# Fitting a Three-Helix Minibinder to the Loops of a Copper Protein

The surface covered here is a patch made mostly of loops, where aromatic rings sit beside both acidic and basic side chains. It belongs to a copper-binding protein of the plastocyanin/azurin family from Gammaproteobacteria, and the sequence shown may be one domain of it. Proteins of this family typically carry electrons.

Target sequence: MIRLKLSCQALLALSLVAIMTTATAGGGAVAQVEIIKFKFLPQVISIKAGQTVRWVNREKRQYHSVWFEQLGDPESDYLFPDDTYERSFDSVGEFPYRCGPHPEMTGIVRVE

Starting binder, 68 residues: QSERERKKRLLTEFFKEMKALYKLLGVDDEVADDIINDMMRELRENMSPEQVERALEIVKEARRRAAQ

The predicted pose of the binder on its target:
Amino acid sequence: MIRLKLSCQALLALSLVAIMTTATAGGGAVAQVEIIKFKFLPQVISIKAGQTVRWVNREKRQYHSVWFEQLGDPESDYLFPDDTYERSFDSVGEFPYRCGPHPEMTGIVRVE
Amino acid sequence: QSERERKKRLLTEFFKEMKALYKLLGVDDEVADDIINDMMRELRENMSPEQVERALEIVKEARRRAAQ
Repeated sequence: MIRLKLSCQALLALSLVAIMTTATAGGGAVAQVEIIKFKFLPQVISIKAGQTVRWVNREKRQYHSVWFEQLGDPESDYLFPDDTYERSFDSVGEFPYRCGPHPEMTGIVRVE
Repeated sequence: QSERERKKRLLTEFFKEMKALYKLLGVDDEVADDIINDMMRELRENMSPEQVERALEIVKEARRRAAQ
């Protein structure tokens, strides 16, 4: 009886940890682009209208930015390692962007 | 919002002015990036937004004088 009760308490504690970890995983419909080795990965990302894209800089040292220049948006603030940038897309279409400092770094957000 | 977002914006403006100054002085883009990458950690960890704003004004003046 005592050994059974301790096992139930341990299982309950483990279940609470698992529930907490799954609850923290549900952050809504956010798609992610990684910035590494002077690239946006994936270079073309497809999302649904209303979704958000998050860029995360995974470089060890190098800063970058996200700039929807053709939309007339301002360039994002510089993203140093581990910095993030988010943008929501409410309209269907294709939205090309680039890094400001490194114009050869390009990507596309495709909204369906 | 907040003080963190203001500091990020100020740091971005500061480093844009630094790149413009380095270009006027003939520094290679790769060397300028290396200096900026090293300097950014120091400024994020050790300077307030007000100190960054003062540093920005100094770099703007240095750039104006270098352009003469």

On the target, K60, R61, Q62 and Y63 form one side of the patch. E75, S76, D77 and Y78 form another, with F80 and P81 nearby, D83 on a strand, and P101 and H102 close to Y63. The binder meets this patch with its first two helices, while its third helix stays away from it.

All structures and binding effects described here are computed, not measured. The starting binder is the first incumbent, and each design is compared with the incumbent of its moment.

## F15S and D34M

Problem: On helix 1, the binder's F15 lies against the target's Y78 and F80. On helix 2, D34 forms a salt bridge with the target's R61, and its backbone also hydrogen-bonds to R61. What happens when F15 becomes serine and D34 becomes methionine?

Solution: The design ranks worse, and the incumbent stays. The model gives no dependable placement for either new side chain. Serine is too small to replace an aromatic ring, and methionine has no charge to offer R61, so either loss could contribute. The pair was not separated.

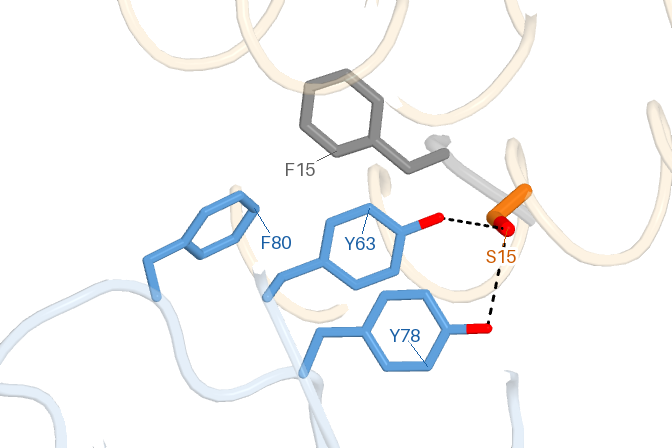
Close-up of F15S, with the old side chain in gray, the new one in orange and the target's Y63, Y78 and F80 in blue. Dashes in these pictures mark polar contacts in a single prediction; only those that persist from model to model count as bonds in the text.

## K16L and N37A

Problem: The binder's K16, on helix 1, pairs its charge with the target's E75 and rests on Y78. N37, on helix 2, touches R61 and Q62, hydrogen-bonds to Q62, and also bonds to the backbone of Y63. Can leucine at 16 and alanine at 37 stand in?

Solution: Predicted affinity falls, so neither replacement is kept. The new side chains have no reliable modelled position. Both are nonpolar, so the salt bridge and the side-chain hydrogen bonds cannot be remade, which probably matters. How the blame divides is unknown.

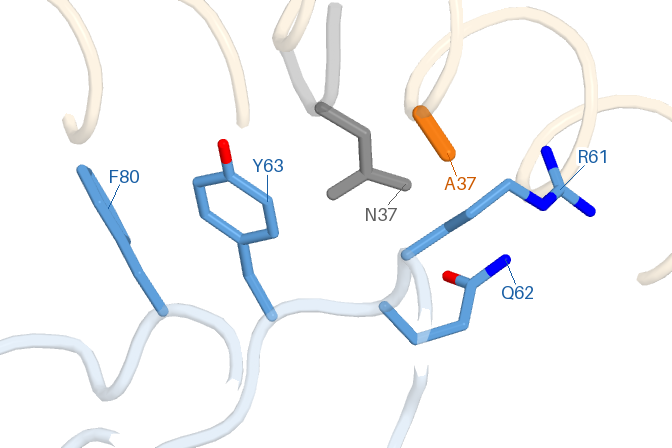
Close-up of N37A beside the target's R61, Q62, Y63 and F80.

## R4E and K19R

Problem: The binder's R4, near the start of helix 1, has no lasting contact with the target. K19, further along the same helix, hydrogen-bonds to the target's Y63. What do glutamate at 4 and arginine at 19 do?

Solution: The calculation strongly favors this design, which becomes the incumbent with both replacements. R19 keeps the bond to Y63 and adds contact with P101, while E4 still touches nothing steadily. The larger arginine is the likelier source of the gain, although the two changes were made together.

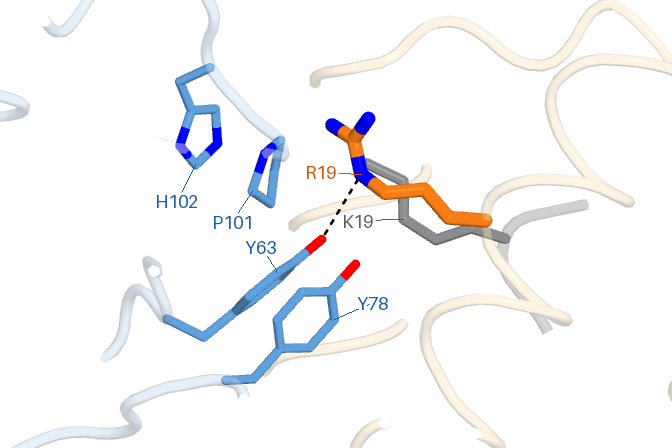
Close-up of K19R with the target's Y63, Y78, P101 and H102.

## M40H

Problem: The binder's M40, on helix 2, rests against the target's F80. Does histidine suit that spot better or worse?

Solution: The design ranks better, and M40H is carried forward. H40 touches the same residue, F80, so the contacts do not explain the gain. One possibility is that an aromatic ring is a better partner for F80 than methionine's flexible chain.

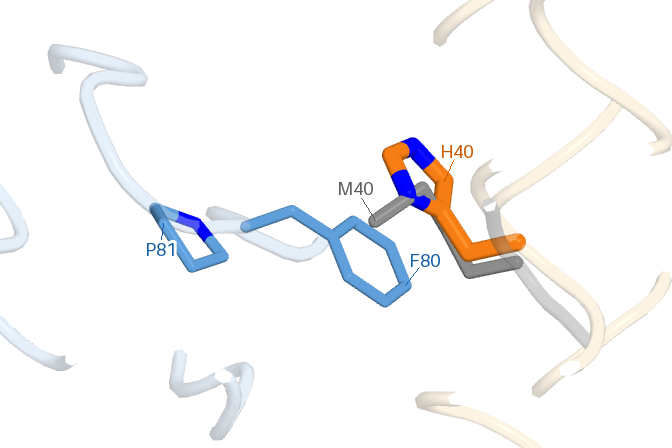
Close-up of M40H against the target's F80 and P81.

## Q51E and K60E

Problem: Two binder residues on helix 3, Q51 and K60, have no steady contact with the target. Does making both of them glutamate change anything?

Solution: Predicted affinity is essentially unchanged, and the incumbent stays. Neither glutamate reaches the target, which fits the flat result. The modelled pose does shift, and the contacts give no reason for that.

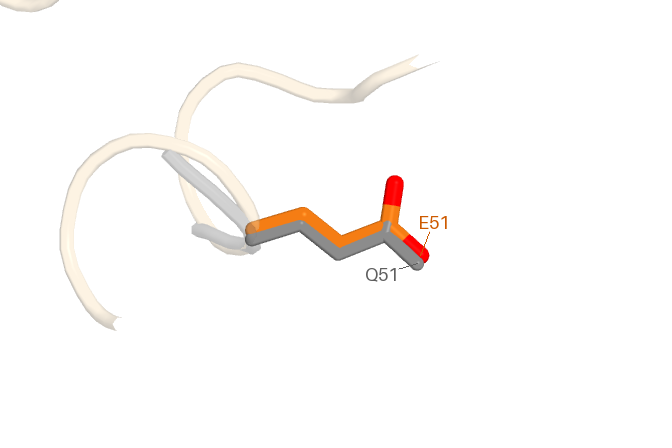
Close-up of Q51E, where no target residue is close enough to be drawn.

## T12I and I36L

Problem: The binder's T12, on helix 1, touches the target's D77 and Y78 and hydrogen-bonds to the backbone of Y78. I36, on helix 2, lies against Y63 and F80. Would isoleucine at 12 and leucine at 36 hold these contacts?

Solution: The design is expected to reduce affinity by a large margin, and it is dropped. I12 keeps only D77, and L36 keeps only Y63. R19 picks up extra contact with Y63 and a bond to the backbone of P101, but that does not rescue the ranking. Isoleucine has no hydroxyl group, so losing the bond to Y78 is a plausible cause, though I36L may share in it.

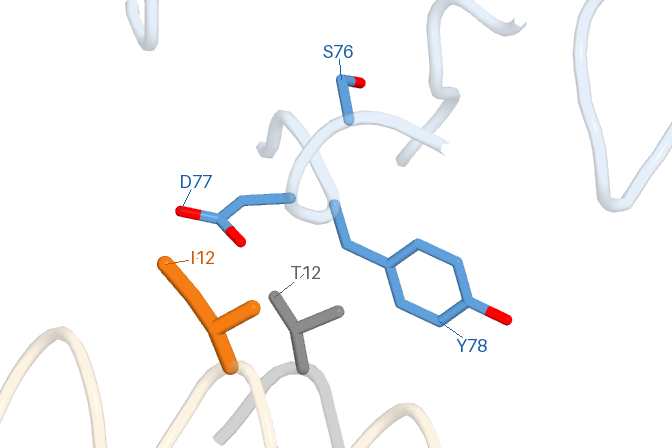
Close-up of T12I with the target's S76, D77 and Y78.

## T12K and D33S

Problem: T12 still sits on the target's D77 and Y78 with its bond to the Y78 backbone. The binder's D33, on helix 2, touches Q62 and Y63 and hydrogen-bonds to Y63 and H102. What if 12 becomes lysine and 33 becomes serine?

Solution: The calculation disfavors this design heavily, and the incumbent holds. Neither new side chain is placed with any certainty. Serine is smaller than aspartate and carries no charge, so it may not replace D33's bonds, while lysine is much longer than threonine. This design alone cannot say which change costs more.

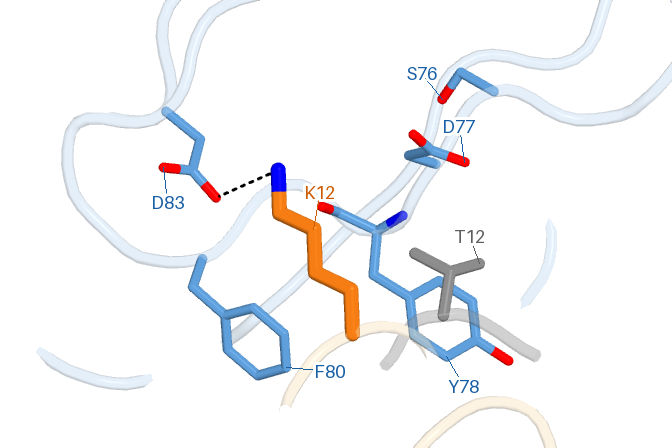
Close-up of T12K with the target's S76, D77, Y78, F80 and D83.

## R9M

Problem: The binder's R9, on helix 1, only grazes the target's D77. Does its positive charge matter there, or will methionine do as well?

Solution: The design ranks level with the incumbent, which is kept. M9 grazes D77 just as R9 did. The contact was marginal to begin with, so the lost charge probably had little to act on.

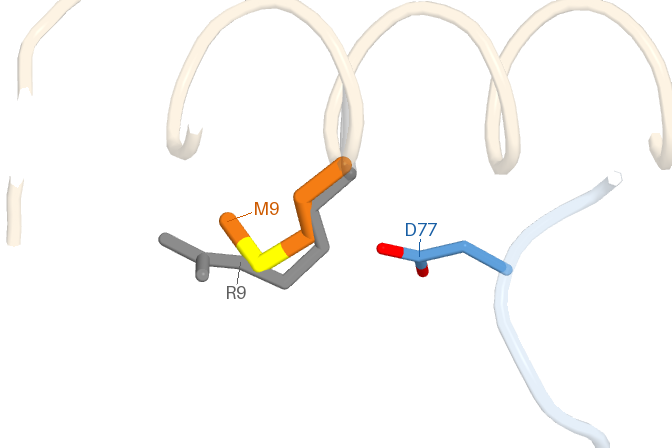
Close-up of R9M near the target's D77.

## D33H

Problem: D33 now faces a replacement of its own. It touches the target's Q62 and Y63 and hydrogen-bonds to Y63 and H102. Can histidine, which can also form hydrogen bonds, take over?

Solution: Predicted affinity falls sharply, and D33 stays. H33 bonds to Q62 and Y63 but no longer to H102. Nearby, R19 gives up its bond to Y63 and turns to Y78, while N37 gains contact with Y63. The lost bond to H102, along with aspartate's negative charge, is a reasonable explanation.

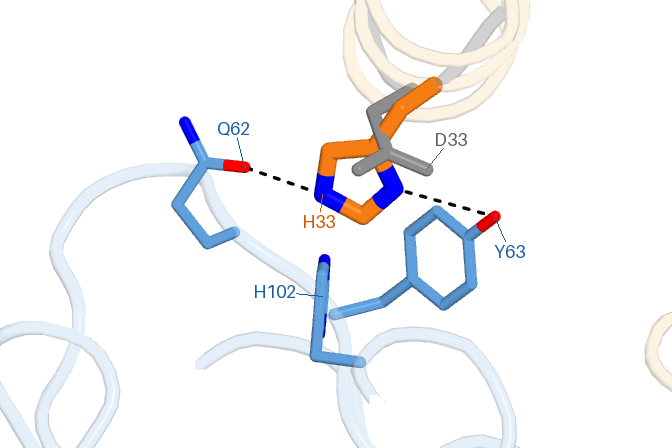
Close-up of D33H with the target's Q62, Y63 and H102.

## N37S

Problem: N37 touches the target's R61 and Q62, hydrogen-bonds to Q62, and bonds to the backbone of Y63. How does the smaller, still polar serine compare?

Solution: There is no real change in predicted affinity, and N37 remains. S37 touches R61 and bonds to its backbone instead, while D33 loses its contact with Q62. One set of polar contacts seems to have been exchanged for another of similar worth.

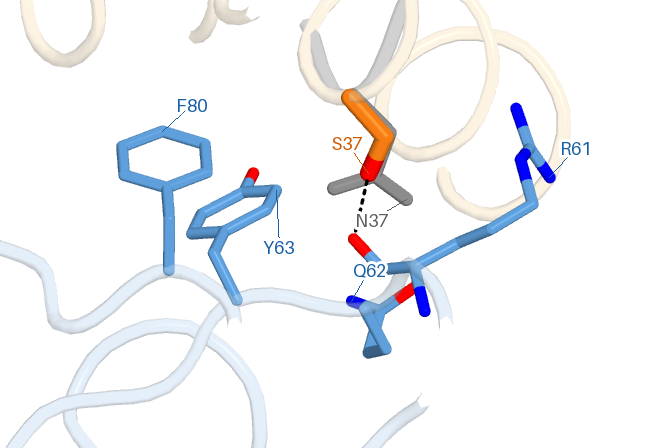
Close-up of N37S with the target's R61, Q62, Y63 and F80.

## K8A and N37F

Problem: The binder's K8, on helix 1, forms a salt bridge with the target's D83. N37 has its polar contacts with R61, Q62 and the Y63 backbone. What follows if 8 becomes alanine and 37 becomes phenylalanine?

Solution: The design is expected to enhance affinity, and both replacements join the incumbent. A8 makes only slight contact with D77, so the salt bridge is gone. F37 spreads over R61, Q62, F80 and P81, and R19 gains a bond to the P101 backbone. K16 loses contact with E75, and I36 with F80. The broad nonpolar ring probably suits F80 and P81, but the effect of K8A is not isolated.

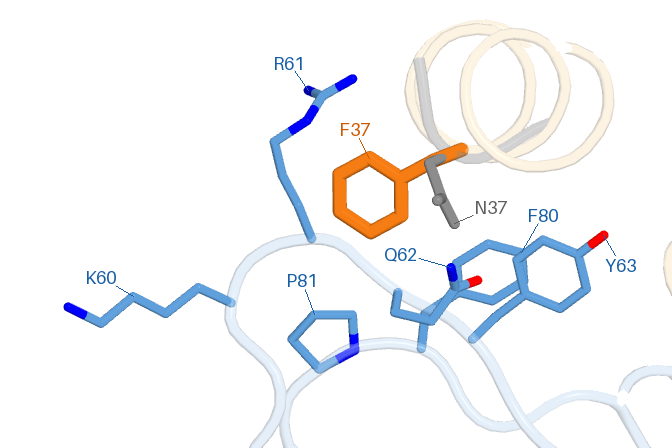
Close-up of N37F with the target's K60, R61, Q62, Y63, F80 and P81.

## E5Q and K23S

Problem: The binder's E5, on helix 1, lightly touches the target's D77, which has the same negative charge. K23, later in that helix, has no steady contact. Does removing both charges help?

Solution: The ranking hardly moves, and the incumbent is retained. Q5 touches D77 as lightly as before, and S23 touches nothing steadily. Easing the like charges near D77 appears to count for little at so weak a contact.

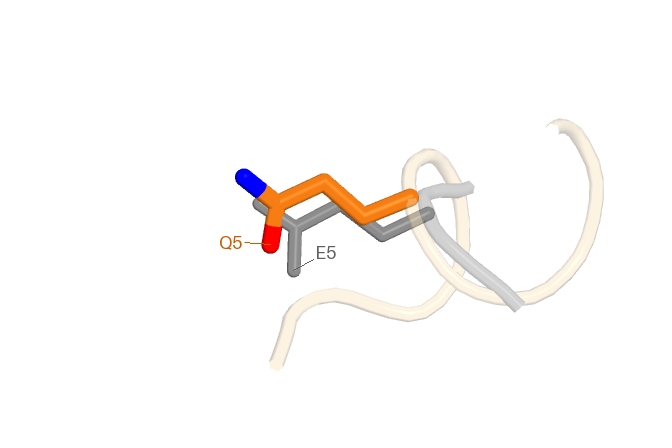
Close-up of E5Q, where no target residue is close enough to be drawn.

## K16P

Problem: K16 pairs with the target's E75 and rests on Y78. What does proline do at this place in the helix?

Solution: The design ranks worse, and K16 is kept. P16 still touches Y78 but has no charge for E75. T12 also changes partners, bonding to D77 rather than to the backbone of Y78, and D33 loses its contact with Q62. The missing charge is a likely cause, and proline's tendency to disrupt helices may add to it.

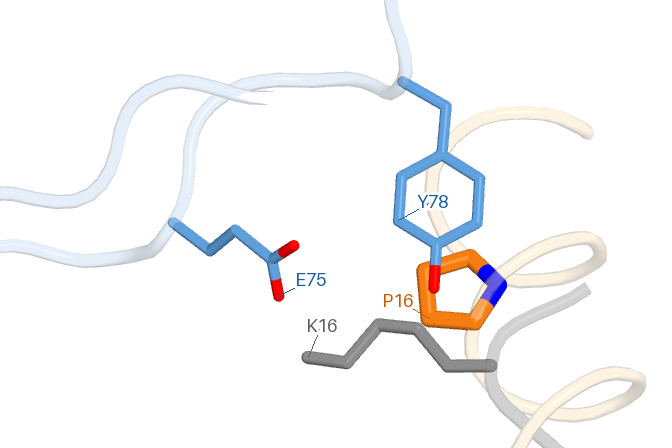
Close-up of K16P with the target's E75 and Y78.

## T12K

Problem: Lysine returns at 12, this time by itself. T12 touches the target's D77 and Y78 and bonds to the Y78 backbone. Could a positive charge near D77 be an advantage?

Solution: The calculation disfavors it by a wide margin, and T12 stays. K12 touches Y78 but bonds to the backbone of E75, leaving D77 and the Y78 backbone. Elsewhere, D33 loses its bond to H102, and F37 its contact with Q62. I36 and R44 gain contact with F80, without making up the difference. Lysine's length probably prevents it from repeating threonine's compact fit.

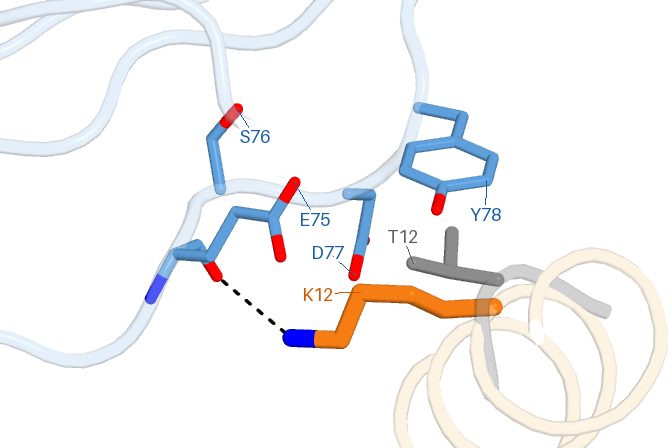
Close-up of T12K with the target's E75, S76, D77 and Y78.

## E17N and A55L

Problem: The binder's E17, on helix 1, and A55, on helix 3, have no steady contact with the target. Do asparagine at 17 and leucine at 55 alter the prediction?

Solution: Predicted affinity stays about where it was, and neither replacement is adopted. Both new side chains remain clear of the target, which is probably why so little changes.

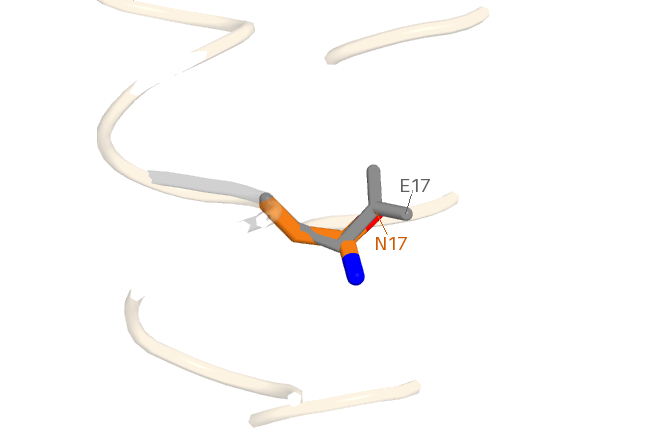
Close-up of E17N, where no target residue is close enough to be drawn.

## R19K and F37Y

Problem: R19 touches the target's Y63 and P101, bonding to Y63 and to the backbone of P101. F37 covers R61, Q62, F80 and P81. Can lysine at 19 and tyrosine at 37, each a close relative, do the same work?

Solution: The design ranks worse, and the incumbent is unchanged. K19 has only a faint contact with Y63, and Y37 keeps R61 and P81 but loses Q62 and F80. D33 also loses its bond to H102, while A8 gains contact with D77 and I36 with F80. Lysine's smaller polar group and tyrosine's added hydroxyl may both hurt, but their shares are unknown.

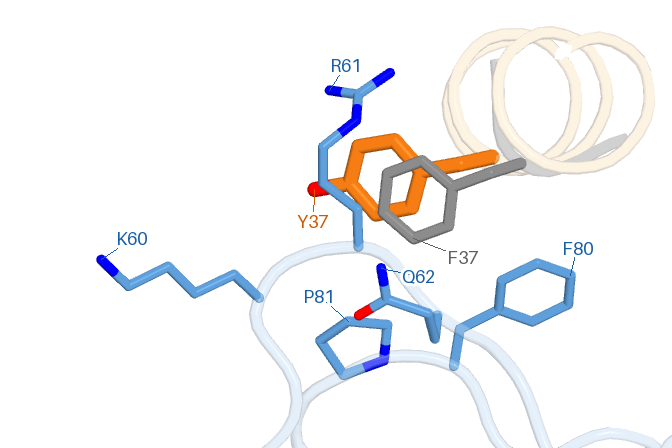
Close-up of F37Y with the target's K60, R61, Q62, F80 and P81.

## The Resulting Design

The best design overall carries R4E, K8A, K19R, N37F and M40H, and its predicted affinity is far better than that of the starting binder.

Best binder sequence: QSEEERKARLLTEFFKEMRALYKLLGVDDEVADDIIFDMHRELRENMSPEQVERALEIVKEARRRAAQ

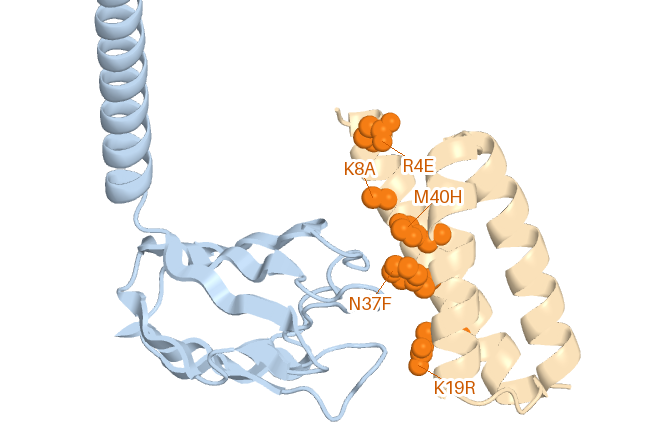
The whole complex, with the target in pale blue, the binder in pale orange and the side chains that differ from the start as orange spheres.

## What This Target Wants from a Binder

The predictions favor a compact, polar residue at binder position 12, where threonine bonds to the backbone of the target's Y78. Lysine alone is strongly disfavored there, and isoleucine fared as badly alongside I36L. Position 33 calls for aspartate, which reaches Y63 and H102. Histidine alone is strongly disfavored, and serine failed in company with T12K.

Position 16 favors a positive charge facing E75. Proline alone ranks worse, as does leucine paired with N37A. Position 19 seems to prefer arginine, which reaches both Y63 and P101, though each test of it came with another replacement. At position 37, asparagine and serine rank alike, while phenylalanine over F80 and P81 looks better, with the caution that it arrived with K8A. Position 40 favors histidine over methionine against F80, for reasons the contacts leave open.

An aromatic residue at 15 and an acid at 34, facing R61, also look worth keeping, although they were only tested together. D38, which pairs with R61, and R44, which pairs with D83, were never varied.

What the predictions advise against is giving up the hydrogen bonds of T12 and D33 or the charge of K16. Changes at the binder's edge or away from the target, such as those at 5, 9, 17, 23, 51, 55 and 60, are expected to matter little.